Scientist: The target is aspartate kinase from Eubacteriaceae, possibly just one domain of it: MTTTYMESHSVDGLTVDHKNLMISLKKVPVHSIILTRCLSELSDAGVNVDIITQTAPVKNAFDVSFIVLERDLDKVKDIVNALGEEYPEIKITINKDITRLSVSGIGMRTQSGVAAKFFQVLADNDVQILMITTSEIRISCIIKIEDTEKAVAATKAAFDLED

The starting minibinder is: SREREMFEETLPASVGVARRRGVSEETIEEASEYVREAFPIAEELGNALQMIARAVNEFRELARRN

This is the structural model for those sequences.
């Protein structure tokens, strides 16, 4: 096995996962306990929280979004609705119309430009990227579920992936 | 950092999306300057990946509107 072979096949897998929800808390005051309480209560309820992002503060408030499993919807609703009643200044949304599109491959550790190519392919096909997460062997984008077919087709073509 | 390297590779590719759709070099330069100034701030706050997504989306939107 040679380094050249591994680099030639930097991406060898693509997955689509529809069983996620994107939760957003908007206008969260900086230095408040709201986010910490939200995440702690979700953890105590056994909800796995994935991909947490937040904006830079504007007017002493920020937005935060994170991913949970669709199967945890009822637990998440109970927690975030209670939080929204206690803190009426924040806005909470639950978005079910998303998918997680991921490319993977062990060769990605040693080949630059894979992420840039993936994002370029999505943008060239008018696919908005809602969230990004990465590991050494995987790049995942959260996108609108309505964009799934064109995003999958374009990504497969760009990385020479076949069924 | 790995995220900074990703940003430096992503920005030219995103500019390319807009340029291929005919977005003017002036508009591209203005958007690029904004994104380059915003990235280190986002990086310091732990939001590097979010800023990368925003940059990609900005040039996608410029391309779409043109």
């Amino acid at each position: 096995m040679t380094t050249t072979y591994m680099e030639s096949h930097s991406v060898d897998g693509l997955t689509v996962d529809h069983k996620n929800l994107m939760i957003s808390l908007k206008k969260v005051p900086v230095h408040s306990i709201i986010l910490t309480r939200c995440l702690s209560e979700l953890s105590d309820a056994g909800v796995n929280v994935d991909i947490i992002t937040q904006t830079a503060p504007v007017k002493n408030a920020f937005d935060v979004s994170f991913i949970v499993l669709e199967r945890d919807l009822d637990k998440v609703k109970d927690i975030v609705n209670a939080l929204g009643e206690e803190y009426p200044e924040i806005k909470i949304t639950i978005n079910k119309d998303i998918t997680r599109l991921s490319v993977s491959g062990i060769g990605m550790r040693t080949q630059s430009g894979v992420a840039a190519k993936f994002f370029q392919v999505l943008a060239d096909n008018d696919v908005q990227i809602l969230m990004i997460t990465t590991s050494e062997i995987r790049i995942s984008c959260i996108i609108k579920i309505e964009d799934t077919e064109k995003a999958v087709a374009a990504t497969k073509a760009a990385f020479d992936l076949e069924d | 950092s790995r995220e900074r390297e990703m940003f430096e590779e992503t920005l030219p590719a995103s500019v390319g999306v807009a340029r291929r759709r005919g977005v003017s070099e002036e508009t591209i330069e203005e958007a690029s300057e904004y994104v380059r100034e915003a990235f280190p701030i986002a990086e310091e706050l732990g939001n590097a990946l979010q800023m990368i997504a925003r940059a990609v989306n900005e040039f996608r939107e410029l391309a779409r509107r043109n």

The structures and binding outcomes here are all computed, with no affinity measurements behind them.

What happens when the binder takes E9V, L45P, A53G and N57A?

Colleague: E9 lies against target S112 and hydrogen-bonds to the G113 backbone. L45 grazes target A56, A53 rests on I132, and N57 hydrogen-bonds to the I129 backbone. This design is predicted to bind far more weakly, with no reliable placement on the target. Proline and glycine may destabilize the helices, and the hydrogen-bonding side chains are gone too.

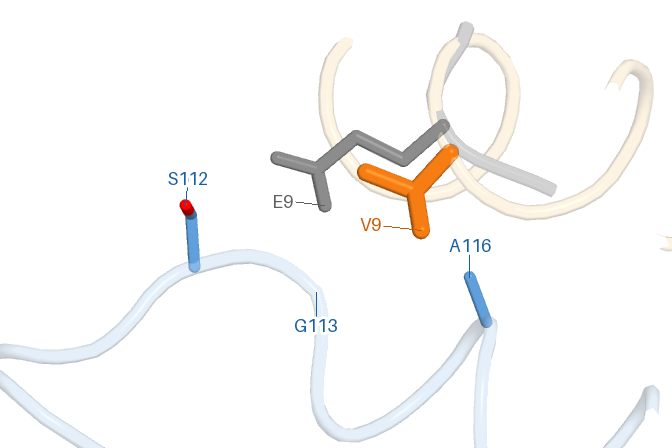
E9V near target S112, G113 and A116, overlaid on the earlier pose, with the old side chain gray, the new one orange and the target blue. Only one of the repeated predictions is pictured each time, with dashes for its possible hydrogen bonds; the text follows the consensus of the predictions, so the two can differ.

Scientist: How about R20M and N47E on the starting design?

Colleague: R20 forms a salt bridge with target D124, and N47 hydrogen-bonds to the target's Q54 backbone. A much weaker binder is expected, and its position is uncertain. Methionine cannot pair with aspartate's charge, though the glutamate could also be responsible.

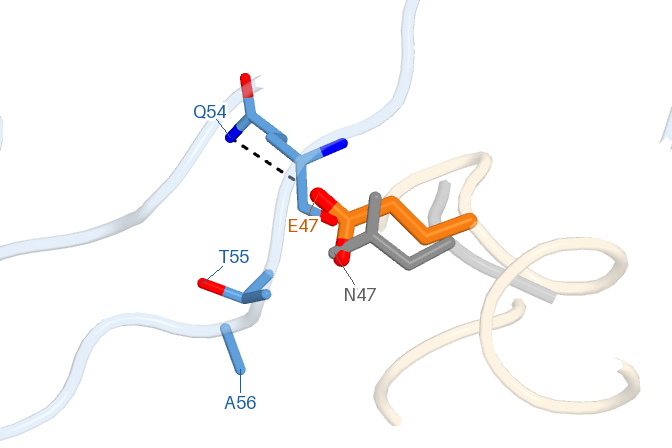
N47E beside target Q54, T55 and A56.

Scientist: And R2K, E9V, L49Q and R60L?

Colleague: R2 hydrogen-bonds to the target's S135 backbone, E9 meets S112 and G113, and L49 covers I132. R60 lies along target A123, D126 and Q128, forming a salt bridge with D126. Predicted binding is far weaker, with no dependable pose. Losing that charge pair while making a hydrophobic contact polar may explain it.

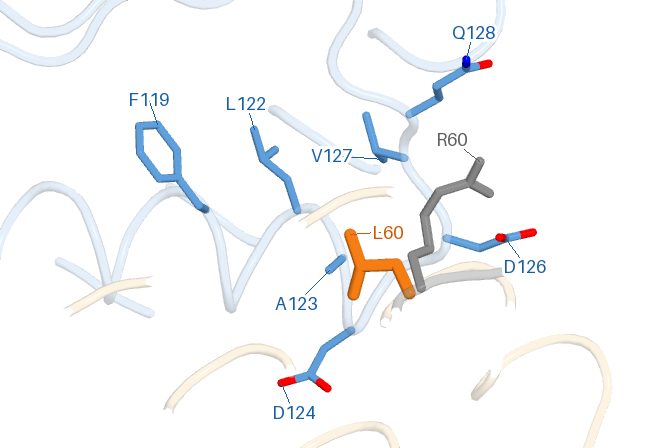
R60L overlaid on the earlier pose, near target A123, D126 and Q128.

Scientist: What do V17A, R20K, N47L and A53V do?

Colleague: V17 sits against target A123 and D124, R20 pairs with D124, N47 bonds to Q54, and A53 touches I132. The design is expected to be a much weaker binder and finds no clear docking position. Lysine keeps the charge but lacks arginine's reach, though any of these changes could contribute.

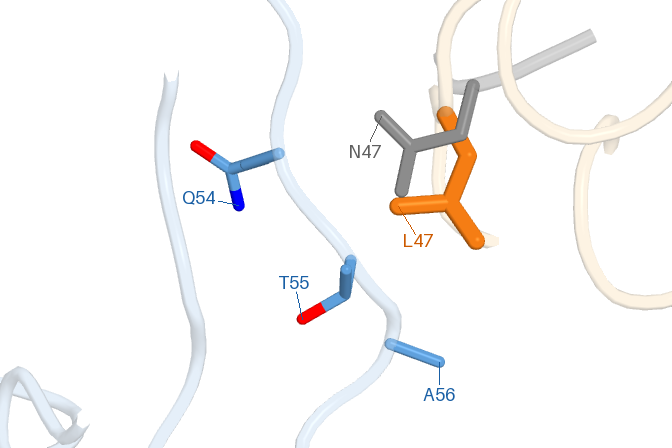
N47L overlaid on the earlier pose, near target Q54, T55 and A56.

Scientist: Suppose we make R2A, E9L, A13V and R60F.

Colleague: R2, E9 and R60 hold their polar links to target S135, G113 and D126, while A13 nestles against Q120. This is predicted to bind far more weakly, without a trustworthy pose. The replacements cannot make those links, and valine may crowd the space at position 13.

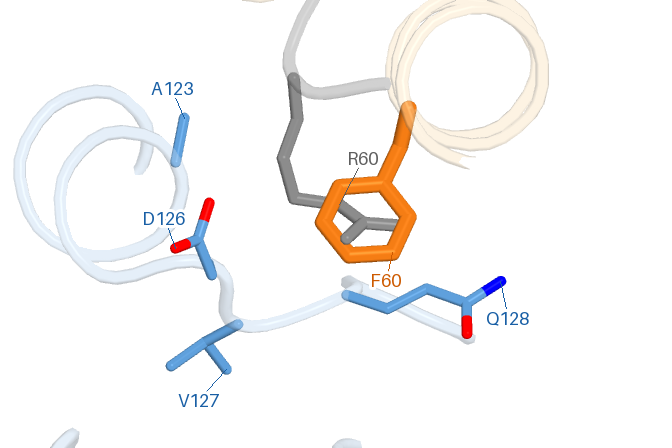
R60F with target A123, D126, V127 and Q128.

Scientist: What about L45Y and M51A?

Colleague: L45, in the second helix, only brushes target A56, and M51, in the third, has no lasting target contact. The design is predicted to bind more tightly and becomes the current lead. Neither new residue steadily touches the target, although binder L49 gains contact with target T133. The contacts don't really explain the gain; the helices may settle together differently.

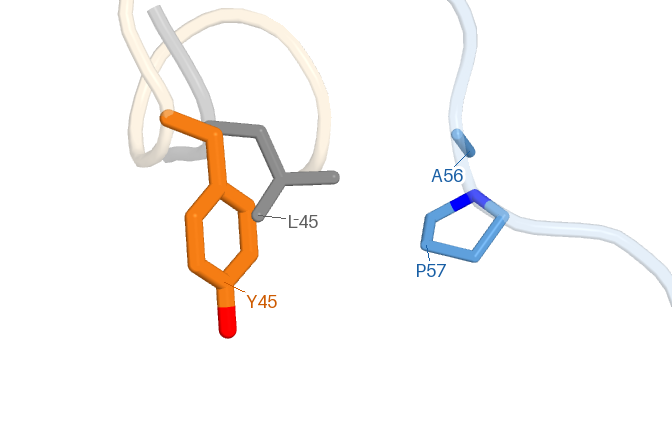
L45Y near target A56 and P57.

Scientist: Keeping those, what if we add T10L and Q50T?

Colleague: T10 touches target F119, and Q50 skims T53, Q54 and L130. We should expect a far weaker binder, with no convincing placement. Leucine may be too large beside F119, or threonine too short to do the glutamine's job.

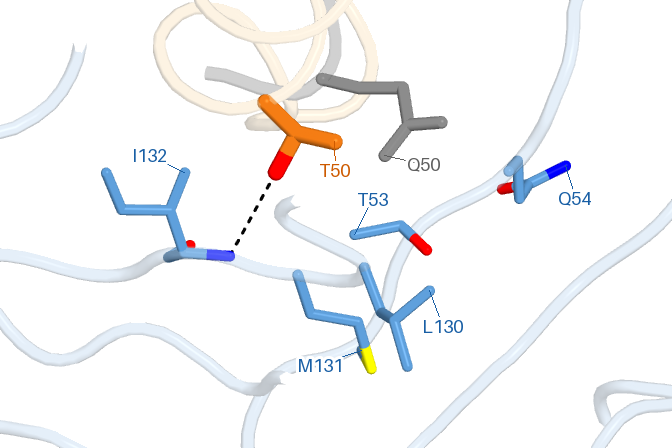
Q50T among target T53, Q54, L130, M131 and I132.

Scientist: How does the current lead take E9A, T10V, N47L and A53V?

Colleague: E9 meets target S112 and G113, T10 touches F119, N47 now only grazes Q54, and A53 rests on I132. A stronger binder is expected, so all four carry forward into the current lead.

A9 keeps the target S112 contact without the G113 hydrogen bond. V10 spans target A115, A116 and F119, L47 lies against Q54 and A56, and V53 reaches both I129 and I132. Binder M6 gains a backbone hydrogen bond to target S112, and binder A13 reaches A116. Meanwhile binder M6, L49 and V56 lose target F119, T133 and I129, respectively.

Valine is about threonine's size without the hydroxyl, which plausibly suits this nonpolar patch, but no change is isolated. N47L and A53V also appeared in a much weaker prediction, so context matters.

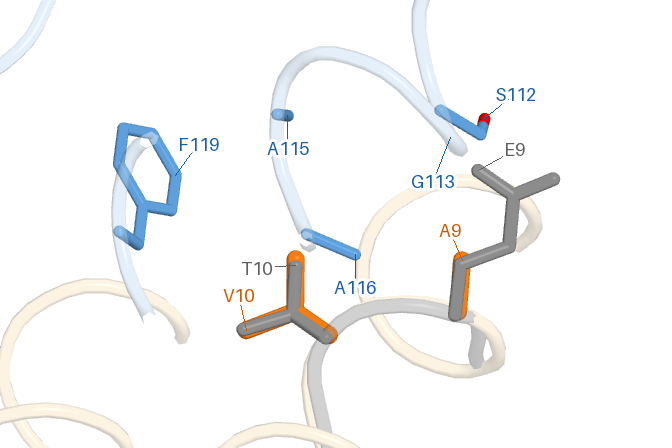
T10V and E9A against target S112, G113, A115, A116 and F119.

Scientist: What follows from V17F and V53Y?

Colleague: V17 contacts target Q120, A123 and D124, and V53 contacts I129 and I132. Binding is predicted to be much weaker. Y53 adds target L130 and M131, hydrogen-bonding to the L130 backbone, but F17 loses Q120. Binder M6 loses its hydrogen bond to target S112, V10 loses A115, and A13 loses A116. The rings may lever the first helix away.

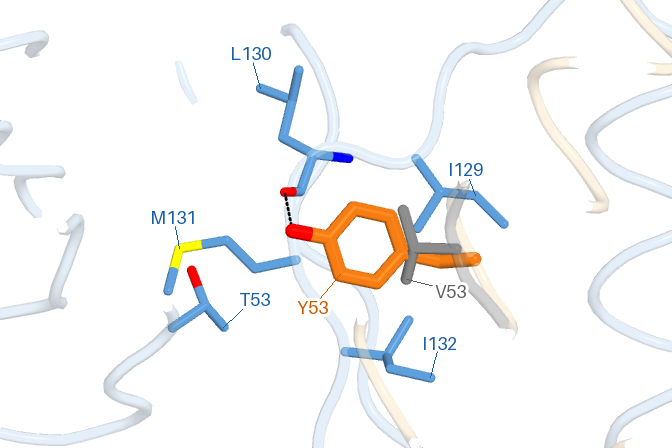
V53Y beside target T53, I129, L130, M131 and I132.

Scientist: And R20K with N57H?

Colleague: R20 pairs with target D124, and N57 hydrogen-bonds to the I129 backbone. This is expected to be a far weaker binder than the current lead, and its pose is unresolved. Both replacements remain polar, so exact length and hydrogen-bond geometry may matter at one or both sites.

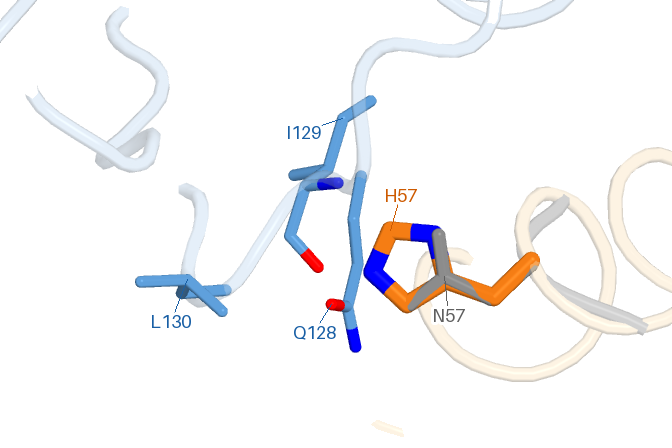
N57H overlaid on the earlier pose, near target Q128, I129 and L130.

Scientist: What comes of E5R and Q50E?

Colleague: E5 lightly touches target S112. Q50 now lies against target T53 and Q54, hydrogen-bonding to the Q54 backbone. The design is predicted to bind about as tightly, so the current lead stays. R5 makes a backbone hydrogen bond to target S112, and binder R2 gains a hydrogen bond to T134. E50 keeps the T53 contact and the Q54 bond, with less packing. Both sites may tolerate these long polar residues, or the effects may cancel.

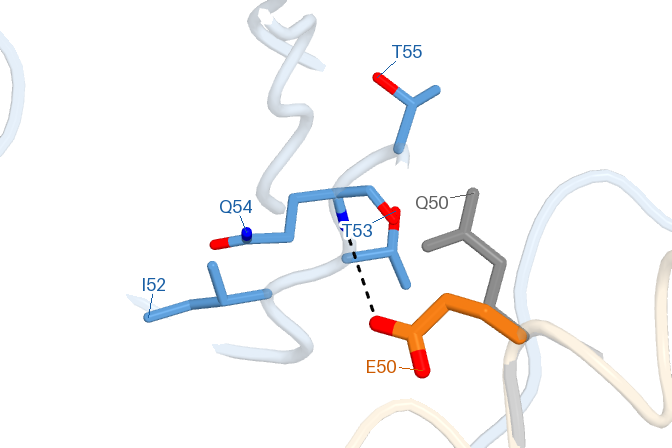
Q50E next to target I52, T53, Q54 and T55.

Scientist: Consider E5M, M6F, R20M and L47D.

Colleague: E5 skims target S112, while M6 touches Q111 and A115 and has its backbone bond to S112. R20 pairs with target D124, and L47 covers Q54 and A56. The prediction is for much weaker binding, with no settled pose. The salt bridge cannot form, and aspartate puts charge where leucine supplied nonpolar contact; either could hurt.

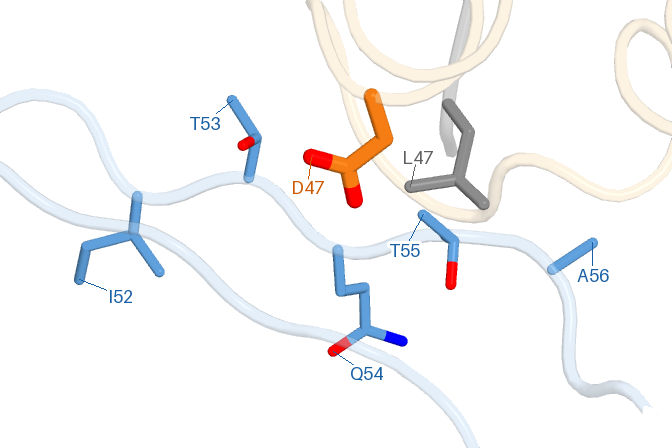
L47D near target T53, Q54, T55 and A56.

Scientist: How do E5I, V17A, L49F and R54V fare?

Colleague: E5 and R54 just brush target S112 and T55, respectively. V17 meets target Q120, A123 and D124, and L49 meets I132. A far weaker binder is expected.

I5 still grazes target S112, A17 keeps only Q120, F49 spreads across I132, T133 and T134, and V54 has no steady partner. Binder I52 and V53 gain target I132 and M131, and binder R64 forms a salt bridge with D126. Yet binder M6, V10 and A13 suffer the same losses as with V17F and V53Y. Gains along the third helix seem unable to offset loosening the first.

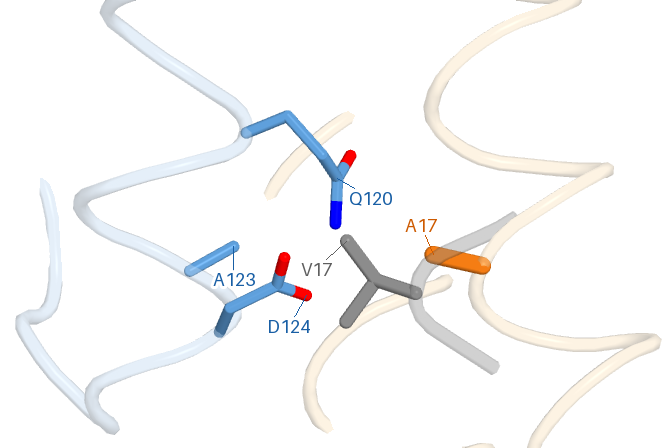
V17A facing target Q120, A123 and D124.

Scientist: What about V17I, R20I, I52L and V56E?

Colleague: V17 and R20 adjoin target D124, and binder I52 and V56 both press against target F119. This design is predicted to bind much more weakly and cannot be placed reliably. Burying glutamate beside an aromatic ring is probably costly, as is losing the salt bridge.

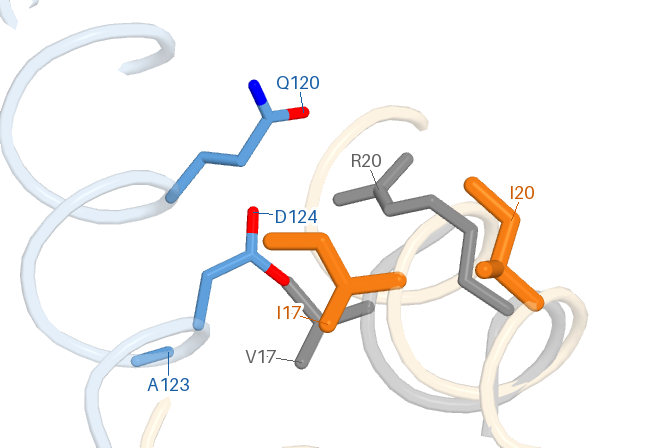
V17I and R20I overlaid on the earlier pose, near target Q120, A123 and D124.

Scientist: And L49P, R54K, N57A and R64M?

Colleague: L49 covers target I132, R54 grazes T55, N57 bonds to the I129 backbone, and R64 rests against D126. Expect a much weaker binder, with no clear pose. Proline may disturb the start of the third helix, and alanine cannot supply asparagine's side-chain hydrogen bond.

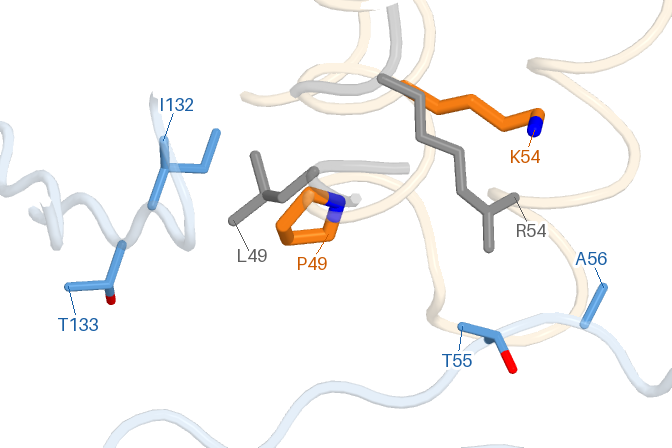
L49P and R54K near target T55, A56, I132 and T133.

Scientist: What happens with A13K and R60K?

Colleague: A13 fits against target A116 and Q120, and R60 runs along A123 and Q128 while pairing with D126. Predicted binding is far weaker, and the docking is uncertain. Lysine may be too long for position 13, or a poor substitute for arginine's flat, branched tip at 60.

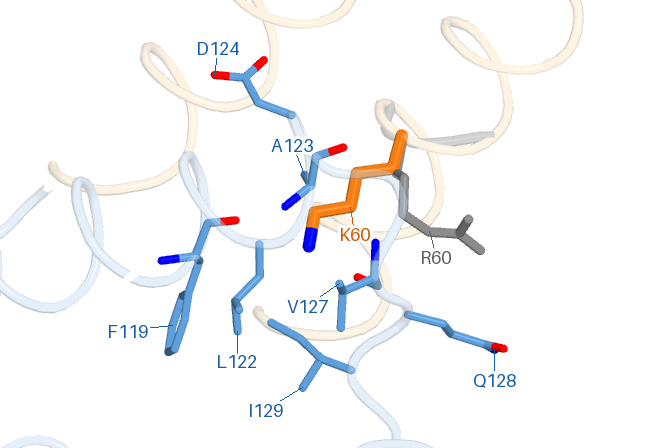
R60K overlaid on the earlier pose, near target F119, A123, D124 and Q128.

Scientist: How about L47M and I52L?

Colleague: L47 touches target Q54 and A56, and binder I52 touches target F119. This one is predicted to bind more weakly. M47 keeps its partners and adds target T55, L52 still meets F119, and binder M6 gains T134. The contacts don't explain the decline; side-chain shape or methionine's flexibility might.

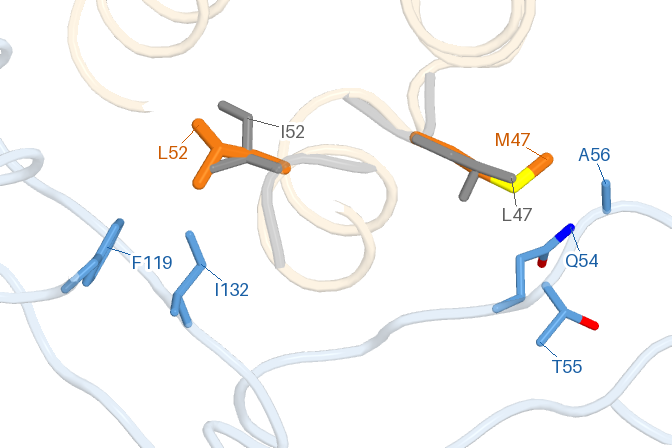
L47M and I52L with target Q54, T55, A56, F119 and I132.

Scientist: Suppose the changes are R2F, A9V, R60A and R64S.

Colleague: R2 skims target S112, A9 sits against it, R60 pairs with D126, and R64 also touches D126. The design is expected to be a far weaker binder, lacking a credible pose. Positive charge disappears from around that aspartate, and valine may fit position 9 poorly.

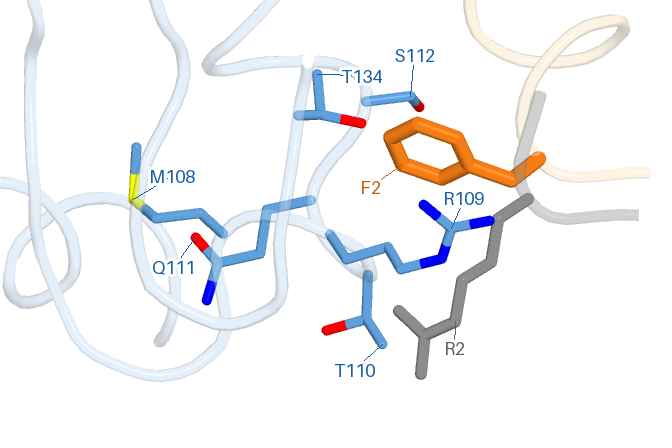
R2F near target Q111, S112 and T134.

Scientist: What do R2W, L47M, R54Q and R60K give?

Colleague: R2 and R54 lightly touch target S112 and T55, L47 covers Q54 and A56, and R60 pairs with D126. Again the design is predicted to bind much more weakly, with no firm placement. R60K is a suspect, since every design replacing that arginine loses its pose, though always alongside other changes.

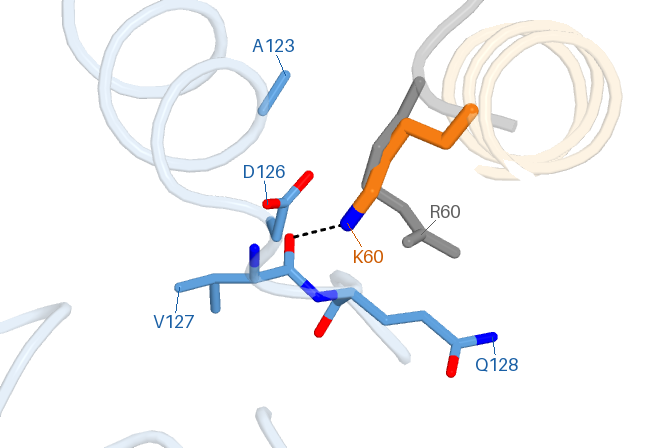
R60K beside target A123, D126, V127 and Q128.

Scientist: Which design is best overall?

Colleague: The one carrying E9A, T10V, L45Y, N47L, M51A and A53V. It has a confidently modelled interface and is predicted to bind far more tightly than the start: SREREMFEAVLPASVGVARRRGVSEETIEEASEYVREAFPIAEEYGLALQAIVRAVNEFRELARRN

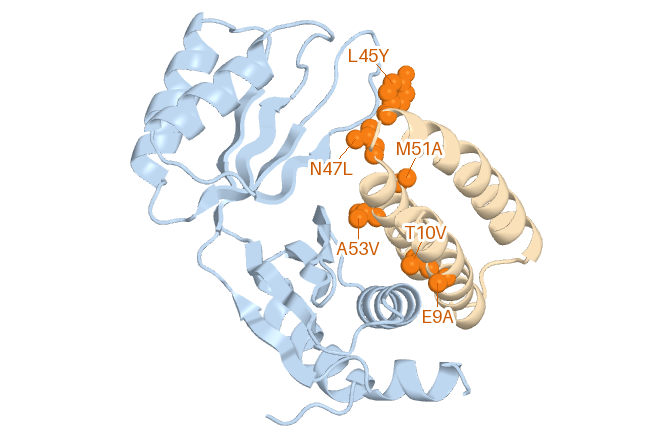
The final complex, with the target pale blue, the binder pale orange and the changed side chains as orange spheres.

Scientist: So what does this target want from a binder?

Colleague: The predictions favor compact nonpolar side chains along the target helix running from Q111 to D124. The binder's first helix supplies M6, alanines at 9 and 13, and valines at 10 and 17. From its third helix, I52 and V56 join V10 around target F119. Binder L49 and V53 cover the target strand around I132, and L47 rests on target Q54 and A56.

They also favor specific polar partners around that core: binder R20 for target D124, R60 for D126 with R64 nearby, N57 for the I129 backbone, and glutamine or glutamate at 50 for the Q54 backbone.

The predictions argue against replacing R20, R60 or N57, even with similar residues. They also disfavor aromatic rings at 17 and 53, acids at 47 and 56, and prolines in the helices. Because changes always come in groups, these preferences are inferences, and extra contacts alone do not ensure tighter predicted binding.